Substitutions in a nanobody against dihydrofolate reductase

The target is dihydrofolate reductase from the Bacteroidota/Chlorobiota group: MVKEKLKRIIISAVSANGVIGSNNKIPWHSKEELKHFKNTTFGHPVLMGRKTFQSLDNVLEGRLNIVISARKITDKNVLTFSSVGKAYQYLRKNKYEKVYICGGGRIYRNTVRHAEEMIISWMNFNTQGNIYFPKINKAKWKIINEEQFKDFVVKYYLRI

The starting nanobody, numbered sequentially rather than by an antibody scheme: QVQLQESGGGLVQPGGSLRLSCAASGSIDDDNIMGWYRQDPGKGRELVALIITNGRAAYAGSVKGRFTISRDNAKNTVYLEMSSLKPEDTAVYYCNALDPLSRWSDINFWGQGTQVTVSS

The two are predicted to dock like this:
Amino acid sequence: MVKEKLKRIIISAVSANGVIGSNNKIPWHSKEELKHFKNTTFGHPVLMGRKTFQSLDNVLEGRLNIVISARKITDKNVLTFSSVGKAYQYLRKNKYEKVYICGGGRIYRNTVRHAEEMIISWMNFNTQGNIYFPKINKAKWKIINEEQFKDFVVKYYLRI
Amino acid sequence: QVQLQESGGGLVQPGGSLRLSCAASGSIDDDNIMGWYRQDPGKGRELVALIITNGRAAYAGSVKGRFTISRDNAKNTVYLEMSSLKPEDTAVYYCNALDPLSRWSDINFWGQGTQVTVSS
């Protein structure tokens, strides 16, 4: 087995009551959070589920787009894998140093047990929605940095 | 409304160099992505290089090490330094600006293109 150097980083924006989505869309808008997301992920692989990818108007430019789907997506700027494990294997073989895991809810649930880091924007408001971020086991995660914004705080988590 | 003005294209011998410039005018977000795509006749546009306002850049593999993208944020201007040019770099080069609309959506603005021809 090749020695692993790949850092798997969950990135998400979550309402105060844990919501990440409503009917496959993010149910709020924050320009500063958009800037944070873009600046953090630019130049790195991003990994998402099929439903999240289908909600994009276009691929996330300047980033290698990886989609978890049973069906192949026929865009030359997108790599499709049937599982996160296969995506990780590809990224390790091709010597990528990090991947940002961008959702949705099923992808977060499937990856939270394996990710080394999380970068979570905690919005300062509640919202209604039907898709939630997985509960964070505080025994397994340490906050190592925080960055305060007007409408949210970004918390940087490291796996213990 | 964003307008992109390209300059710097032309005819050059293999191994030569060119510098492309693209100035953005109008209302564009301070945290934009700018850069360059290129297009051969009958094909889709292909990424060349993109750069964000903090200076981090992304390059297509075919140009990495030969092309350098940079930007002047005060002028909303992006530059592409092209060196070691090859005949296969011949294309129309389009300036692109991406203005974020949401986490999953950008507004794309395109210049009219500038021809780069590398003639052996």

All structures and binding outcomes below are predictions from a model, and none has been measured.

1. The nanobody's Ile33, in CDR1, rests against target Lys38 and Phe42, and its Ala58, in CDR2, against target Phe42 and Gly62. What does Ile33Ser + Ala58Ile do to the starting design, our first template? The variant is inferior by the score, and the model cannot place it reliably. Serine may give up useful nonpolar contact, but either substitution could be responsible.

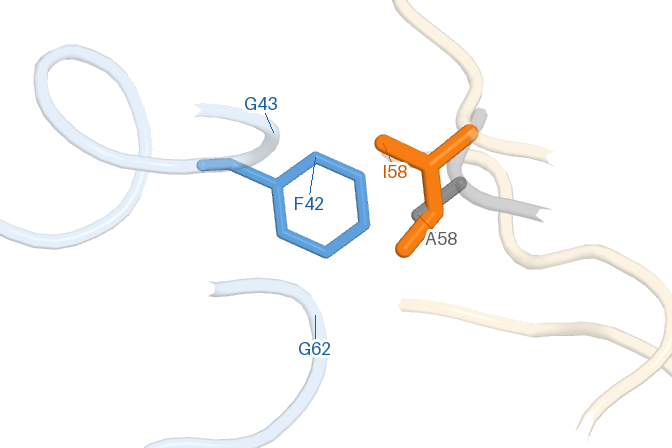
Ala58Ile beside target Phe42, Gly43 and Gly62, with the old side chain gray, the new one orange and the target's residues blue. Throughout, dashed lines are the polar contacts of just the one model drawn; the text goes by what most predictions agree on, which may be fewer bonds.

2. What if Ile33Asp alone puts an acid against target Lys38 and Phe42? This too is inferior to the template, with no dependable pose. Although aspartate could in principle pair with the lysine, the position probably needs a hydrophobic side chain to cover the phenylalanine ring and the lysine's carbon chain.

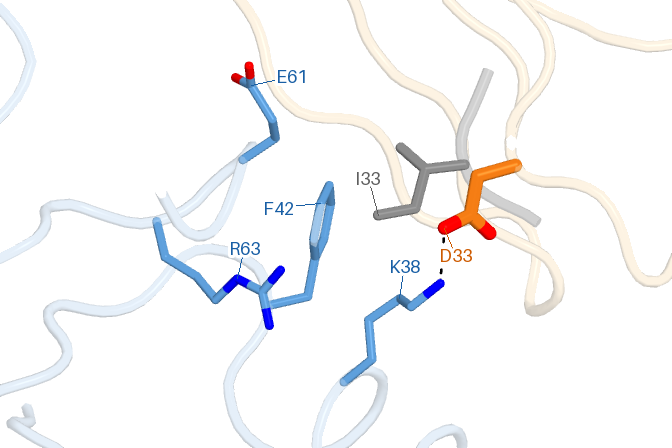
Ile33Asp with target Lys38, Phe42, Glu61 and Arg63.

3. In CDR3, Ser105 hydrogen-bonds to target Asp57, while Asp106 has no lasting partner. How does Ser105Arg + Asp106Thr fare? It is far superior by the score and becomes the template. Arg105 forms a salt bridge with Asp57, and Thr106 hydrogen-bonds to target Glu61, which loses its bond to the nanobody's Tyr37. The nanobody's Asp31 also shifts its salt bridge from target Lys35 to Lys38. Removing an acid and adding a base plausibly suits this acidic loop, though the credit cannot be divided.

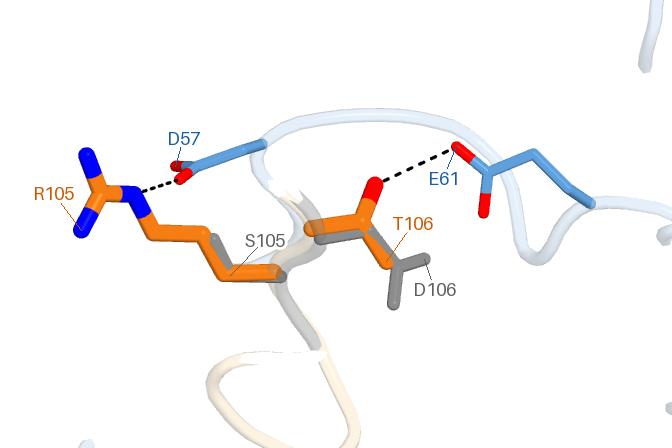
Ser105Arg + Asp106Thr with target Asp57 and Glu61.

4. Arg103, in CDR3, lies against target Ile26 and Phe37 and forms a salt bridge with target Glu33, while Ile33 covers target Lys38 and Phe42. What follows from Ile33Leu + Arg103Gly? The score puts it far below the template, and no trustworthy pose emerges. Glycine offers neither arginine's reach nor its charge, a likely cost, but leucine's different branching may matter too.

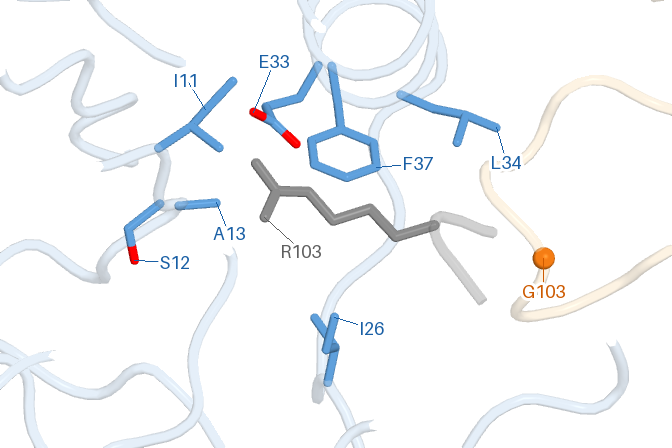
Arg103Gly, with the variant laid onto the earlier design's pose, near target Ile26, Glu33, Leu34 and Phe37.

5. Asn54, in CDR2, only grazes target Asn39, whereas Arg103 reaches target Ile26, Glu33 and Phe37. How does Asn54Thr + Arg103Met compare? By the score, it is inferior. Thr54 remains marginal, and Met103 touches target Leu34 in place of arginine's partners. The nanobody's Arg56 gains a bond to the backbone of target Thr40, but its Trp104 loses a backbone bond to target Asp57. Methionine's lack of a polar tip for Glu33 may contribute.

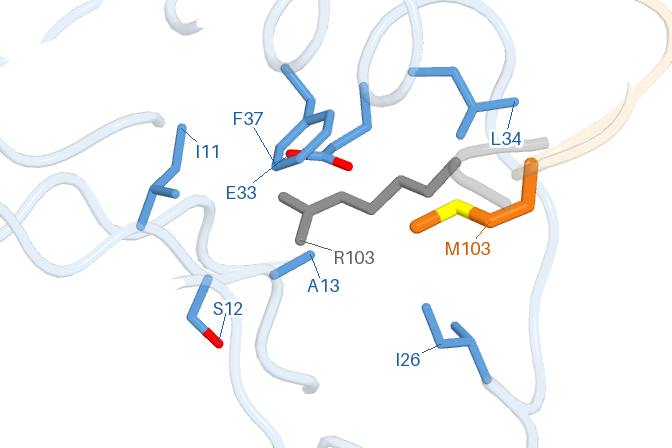
Arg103Met with target Ile26, Glu33, Leu34 and Phe37.

6. How does Arg103Tyr, by itself, affect a position that contacts target Ile26 and Phe37 and pairs with target Glu33? The two designs are about level by the score, so the template stays. Tyr103 hydrogen-bonds to Glu33 and fits against Ile26, Leu34 and Phe37. A long side chain with a hydrogen-bond donor at its end appears sufficient here, even without a positive charge.

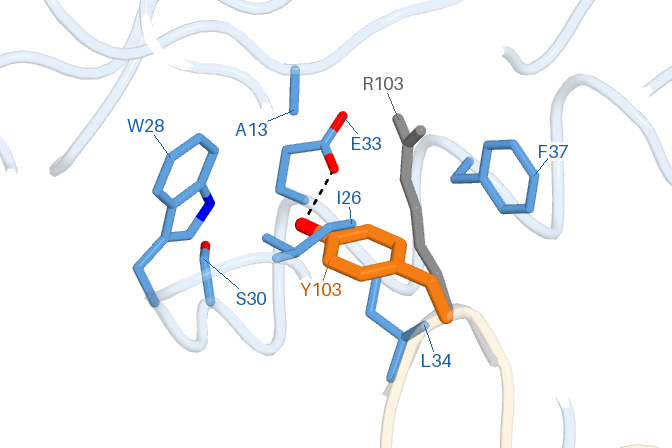
Arg103Tyr with target Ile26, Glu33, Leu34 and Phe37.

7. Ala58 sits against target Phe42 and Gly62. What comes of Ala58Val? The variant is superior by the score and is carried forward. Val58 keeps the Phe42 contact but no longer touches Gly62. Its small, branched side chain may fit the ring more snugly, although the contacts alone do not account for the gain.

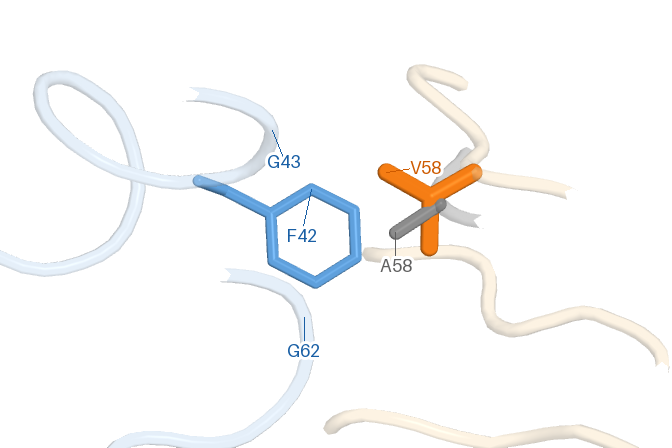
Ala58Val with target Phe42, Gly43 and Gly62.

8. Ile52, in CDR2, leans on target Asn39 and Phe42, and Arg103 now meets target Ile26, Glu33, Leu34 and Phe37. What is the effect of Ile52Val + Arg103Tyr? The pair proves far inferior. Val52 keeps only Phe42, and Tyr103 bonds to Glu33 but misses Phe37. Trp104 trades target Leu60 for Lys25, and Arg56 loses a hydrogen bond to target His44. Since tyrosine was tolerated on the previous template, suspicion falls on shortening Ile52, or on the combination.

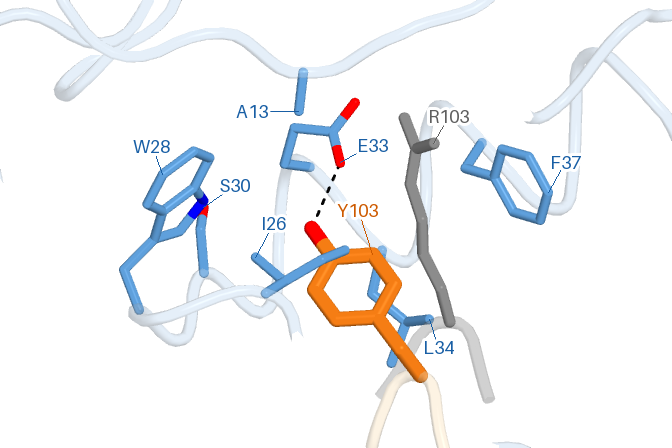
Arg103Tyr with target Ile26, Glu33, Leu34 and Phe37.

9. Val58 touches target Phe42, and the backbone of Leu101, in CDR3, bonds to target His29. Where does Val58Asp + Leu101Ile stand? It is far inferior to the template by the score. Asp58 contacts Phe42 and Gly62, Ile101 merely brushes target His29 and Leu34, and the bond from Arg56 to target His44 is absent. A carboxylate against an aromatic ring is probably costly, as may be the lost backbone bond.

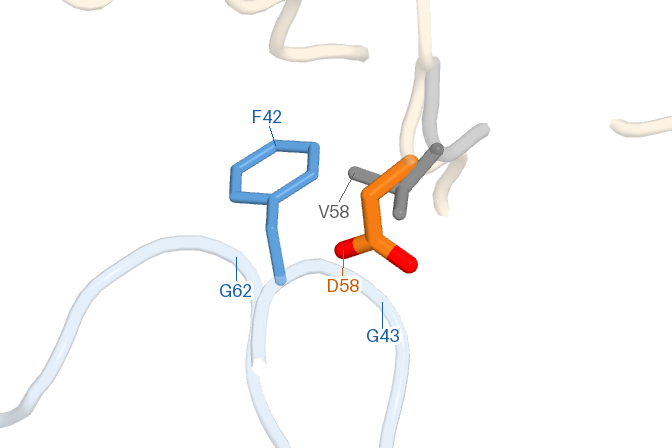
Val58Asp with target Phe42, Gly43 and Gly62.

10. Ile52 and Val58 both contact target Phe42, with Ile52 also reaching target Asn39. What happens with Ile52Met + Val58Ile? The score rates this variant far inferior. Met52 keeps Phe42 but exchanges Asn39 for target Lys38, Ile58 adds target Gly62, and Arg56 again loses target His44. Both replacements are hydrophobic, which suggests that shape matters around Phe42 as well as chemistry.

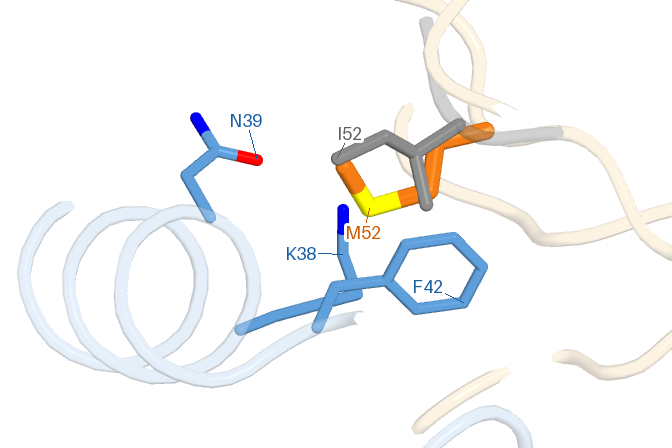
Ile52Met with target Lys38, Asn39 and Phe42.

11. Ala57, in CDR2, makes only glancing contact with target Phe42. What does Ala57Val do? The result is far inferior by the score, and its placement on the target is uncertain. So faint a contact does not explain the drop. One possibility is that a branched side chain disturbs the CDR2 backbone that positions Arg56 and Val58.

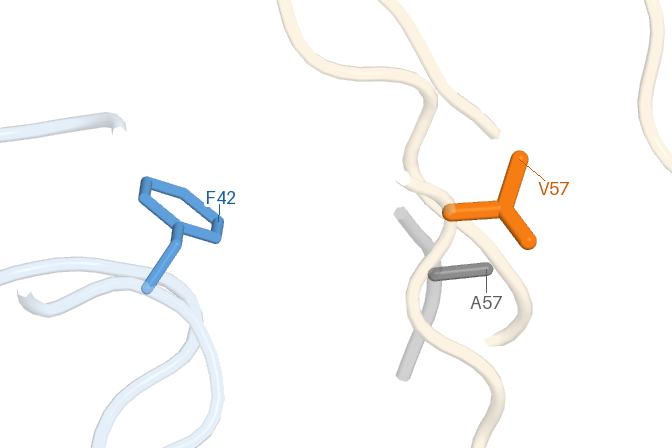
Ala57Val beside target Phe42.

12. Asp29 and Asp30, in CDR1, each form a salt bridge with target Lys31. How does the design respond to Asp29Gln + Asp30Arg? It is far inferior, and the model finds no convincing pose. Both acids are gone and a positive charge has been introduced where one faced the lysine, so lost charge complementarity is the likely cause.

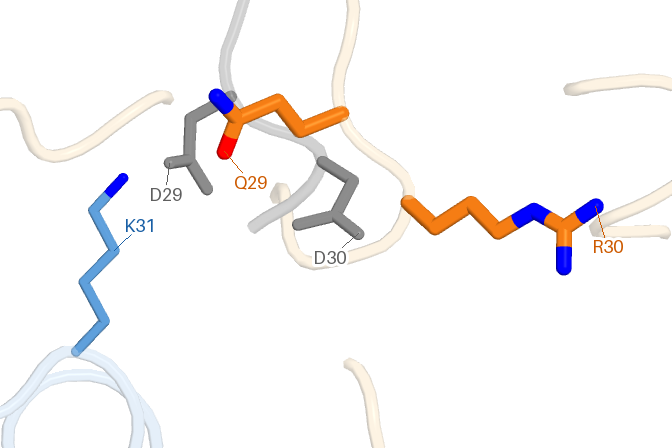
Asp29Gln + Asp30Arg with target Lys31.

13. Asp31, in CDR1, lies along target Lys35 and pairs with target Lys38, while Leu50, in CDR2, touches target Glu61. What does Asp31Glu + Leu50Ile yield? The score finds it inferior to the template. Yet Glu31 forms salt bridges with both lysines, Ile50 adds target Phe42, and Thr106 gains a backbone bond to target Asp57. These contacts do not explain the outcome, a reminder that added interactions need not improve predicted binding.

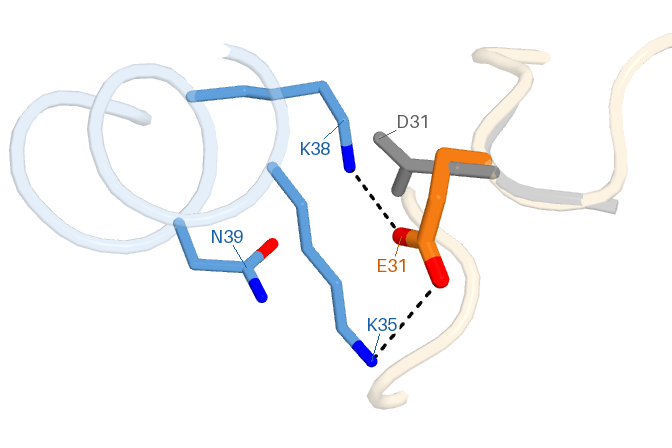
Asp31Glu with target Lys35, Lys38 and Asn39.

14. Val58 rests on target Phe42, and Thr106 now hydrogen-bonds to target Asn58 and Glu61. How does Val58Leu + Thr106Asp turn out? By the score, it is far inferior. Leu58 touches Phe42 and target Gly62, while Asp106 has no stable partner and Tyr37 regains its bond to Glu61. Returning an acid to the acidic loop probably hurts, consistent with round 3, but leucine's bulk could share the blame.

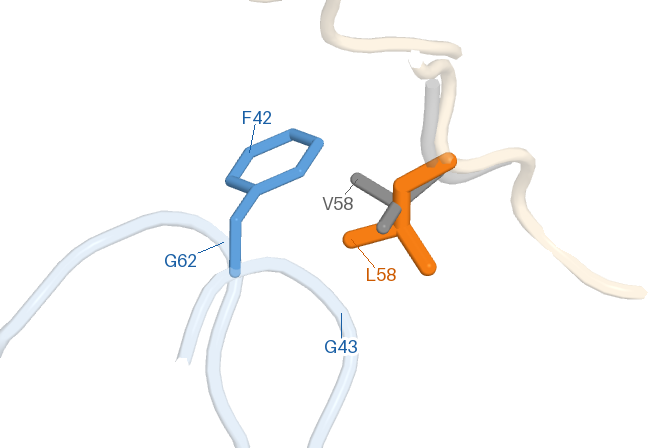
Val58Leu with target Phe42, Gly43 and Gly62.

15. In CDR3, Pro100 touches target Leu34, and Trp104 nestles among target Ile26, Thr52, Leu56 and Leu60, with a backbone bond to target Asp57. What about Pro100Glu + Trp104Tyr? It is superior by the score and becomes the template. Glu100 forms a salt bridge with target Arg63. Tyr104 keeps the backbone bond, contacts target Lys25, Ile26 and Ser55, and hydrogen-bonds to the Ile26 backbone. Arg105 gives up its salt bridge as Thr106 bonds to Asp57, and Tyr37 bonds to target Glu61. The new polar pairings may explain the gain, but neither substitution is isolated.

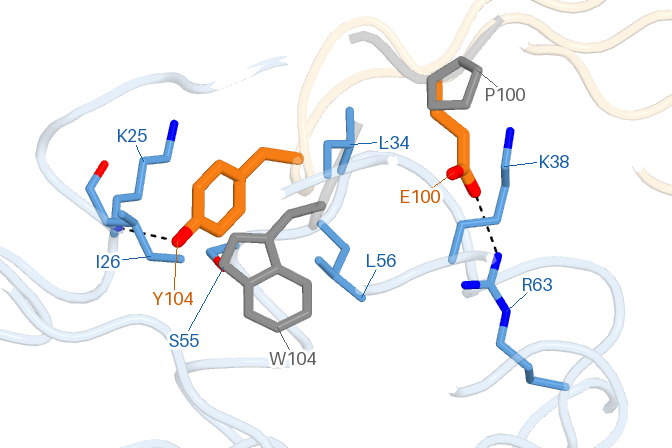
Pro100Glu + Trp104Tyr with target Lys25, Ile26, Leu34, Ser55 and Arg63.

16. Tyr104 contacts target Lys25, Ile26, Ser55 and Asp57, while Arg105 now only skims Asp57. Where does Tyr104Gly + Arg105Ser land? It is roughly equal by the score, and the template is retained. Gly104 makes backbone bonds with target Asp57 and Asn58, and Ser105 bonds to Asp57 as Thr106 lets go of it. Backbone pairing may compensate for the missing ring, so neither large side chain seems essential in this setting.

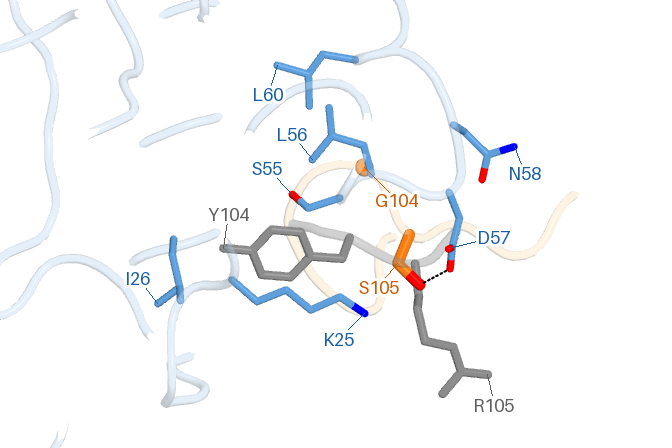
Tyr104Gly + Arg105Ser with target Lys25, Ile26, Ser55, Asp57 and Asn58.

17. Leu50 lies against target Glu61, and Tyr104 against target Lys25, Ile26 and Ser55. What results from Leu50Arg + Tyr104Arg? The variant is far inferior by the score. Arg50 forms a salt bridge with Glu61, Glu100 gains one with target Lys38, and Arg103 makes a backbone bond to target Asp57. Arg104 bonds to the Ser55 backbone, but loses tyrosine's contacts and brings its positive charge close to Lys25. That repulsion, or the cost of burying Arg50, may outweigh the additions.

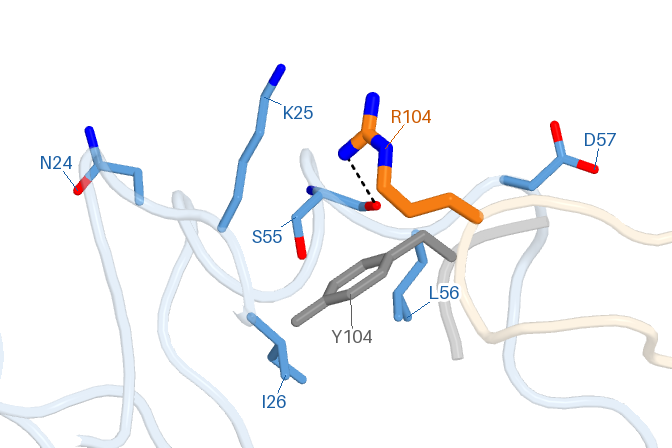
Tyr104Arg with target Lys25, Ile26, Ser55 and Asp57.

The best design comes from round 15 and carries Ala58Val + Pro100Glu + Trp104Tyr + Ser105Arg + Asp106Thr. It is far superior to the start by the score, and its interface is predicted with confidence.

Its sequence is: QVQLQESGGGLVQPGGSLRLSCAASGSIDDDNIMGWYRQDPGKGRELVALIITNGRAVYAGSVKGRFTISRDNAKNTVYLEMSSLKPEDTAVYYCNALDELSRYRTINFWGQGTQVTVSS

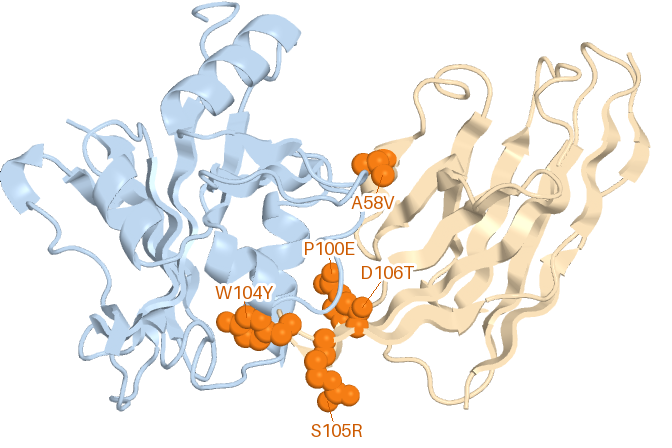
The final complex, with the target pale blue, the nanobody pale orange and the side chains that differ from the start as orange spheres.

What does this target want from a binder? The predictions favor closely fitted hydrophobic side chains around target Phe42, supplied by the nanobody's Ile33, Ile52 and Val58, with Ala57 left small and Arg56 bonding to the nearby target backbone. They favor acids at nanobody positions 29 to 31, facing target Lys31, Lys35 and Lys38, and the best design adds Glu100 opposite target Arg63. Target Glu61 is met by the nanobody's Tyr37, Leu50 and Leu98.

In CDR3, the predictions favor a long side chain at position 103 that covers target Ile26 and Phe37 and donates a hydrogen bond to target Glu33. Arginine serves, and tyrosine matched it when tried alone. At position 104, the backbone bond to target Asp57 seems more important than side-chain size, and position 106 does well with neutral, polar threonine.

The predictions argue against an acid at position 33 and valine at 57. Less certainly, because these came in pairs, they disfavor stripping the CDR1 acids, replacing Ile52, going beyond valine in size at 58, putting an acid at 58 or 106, and placing a positive charge beside target Lys25.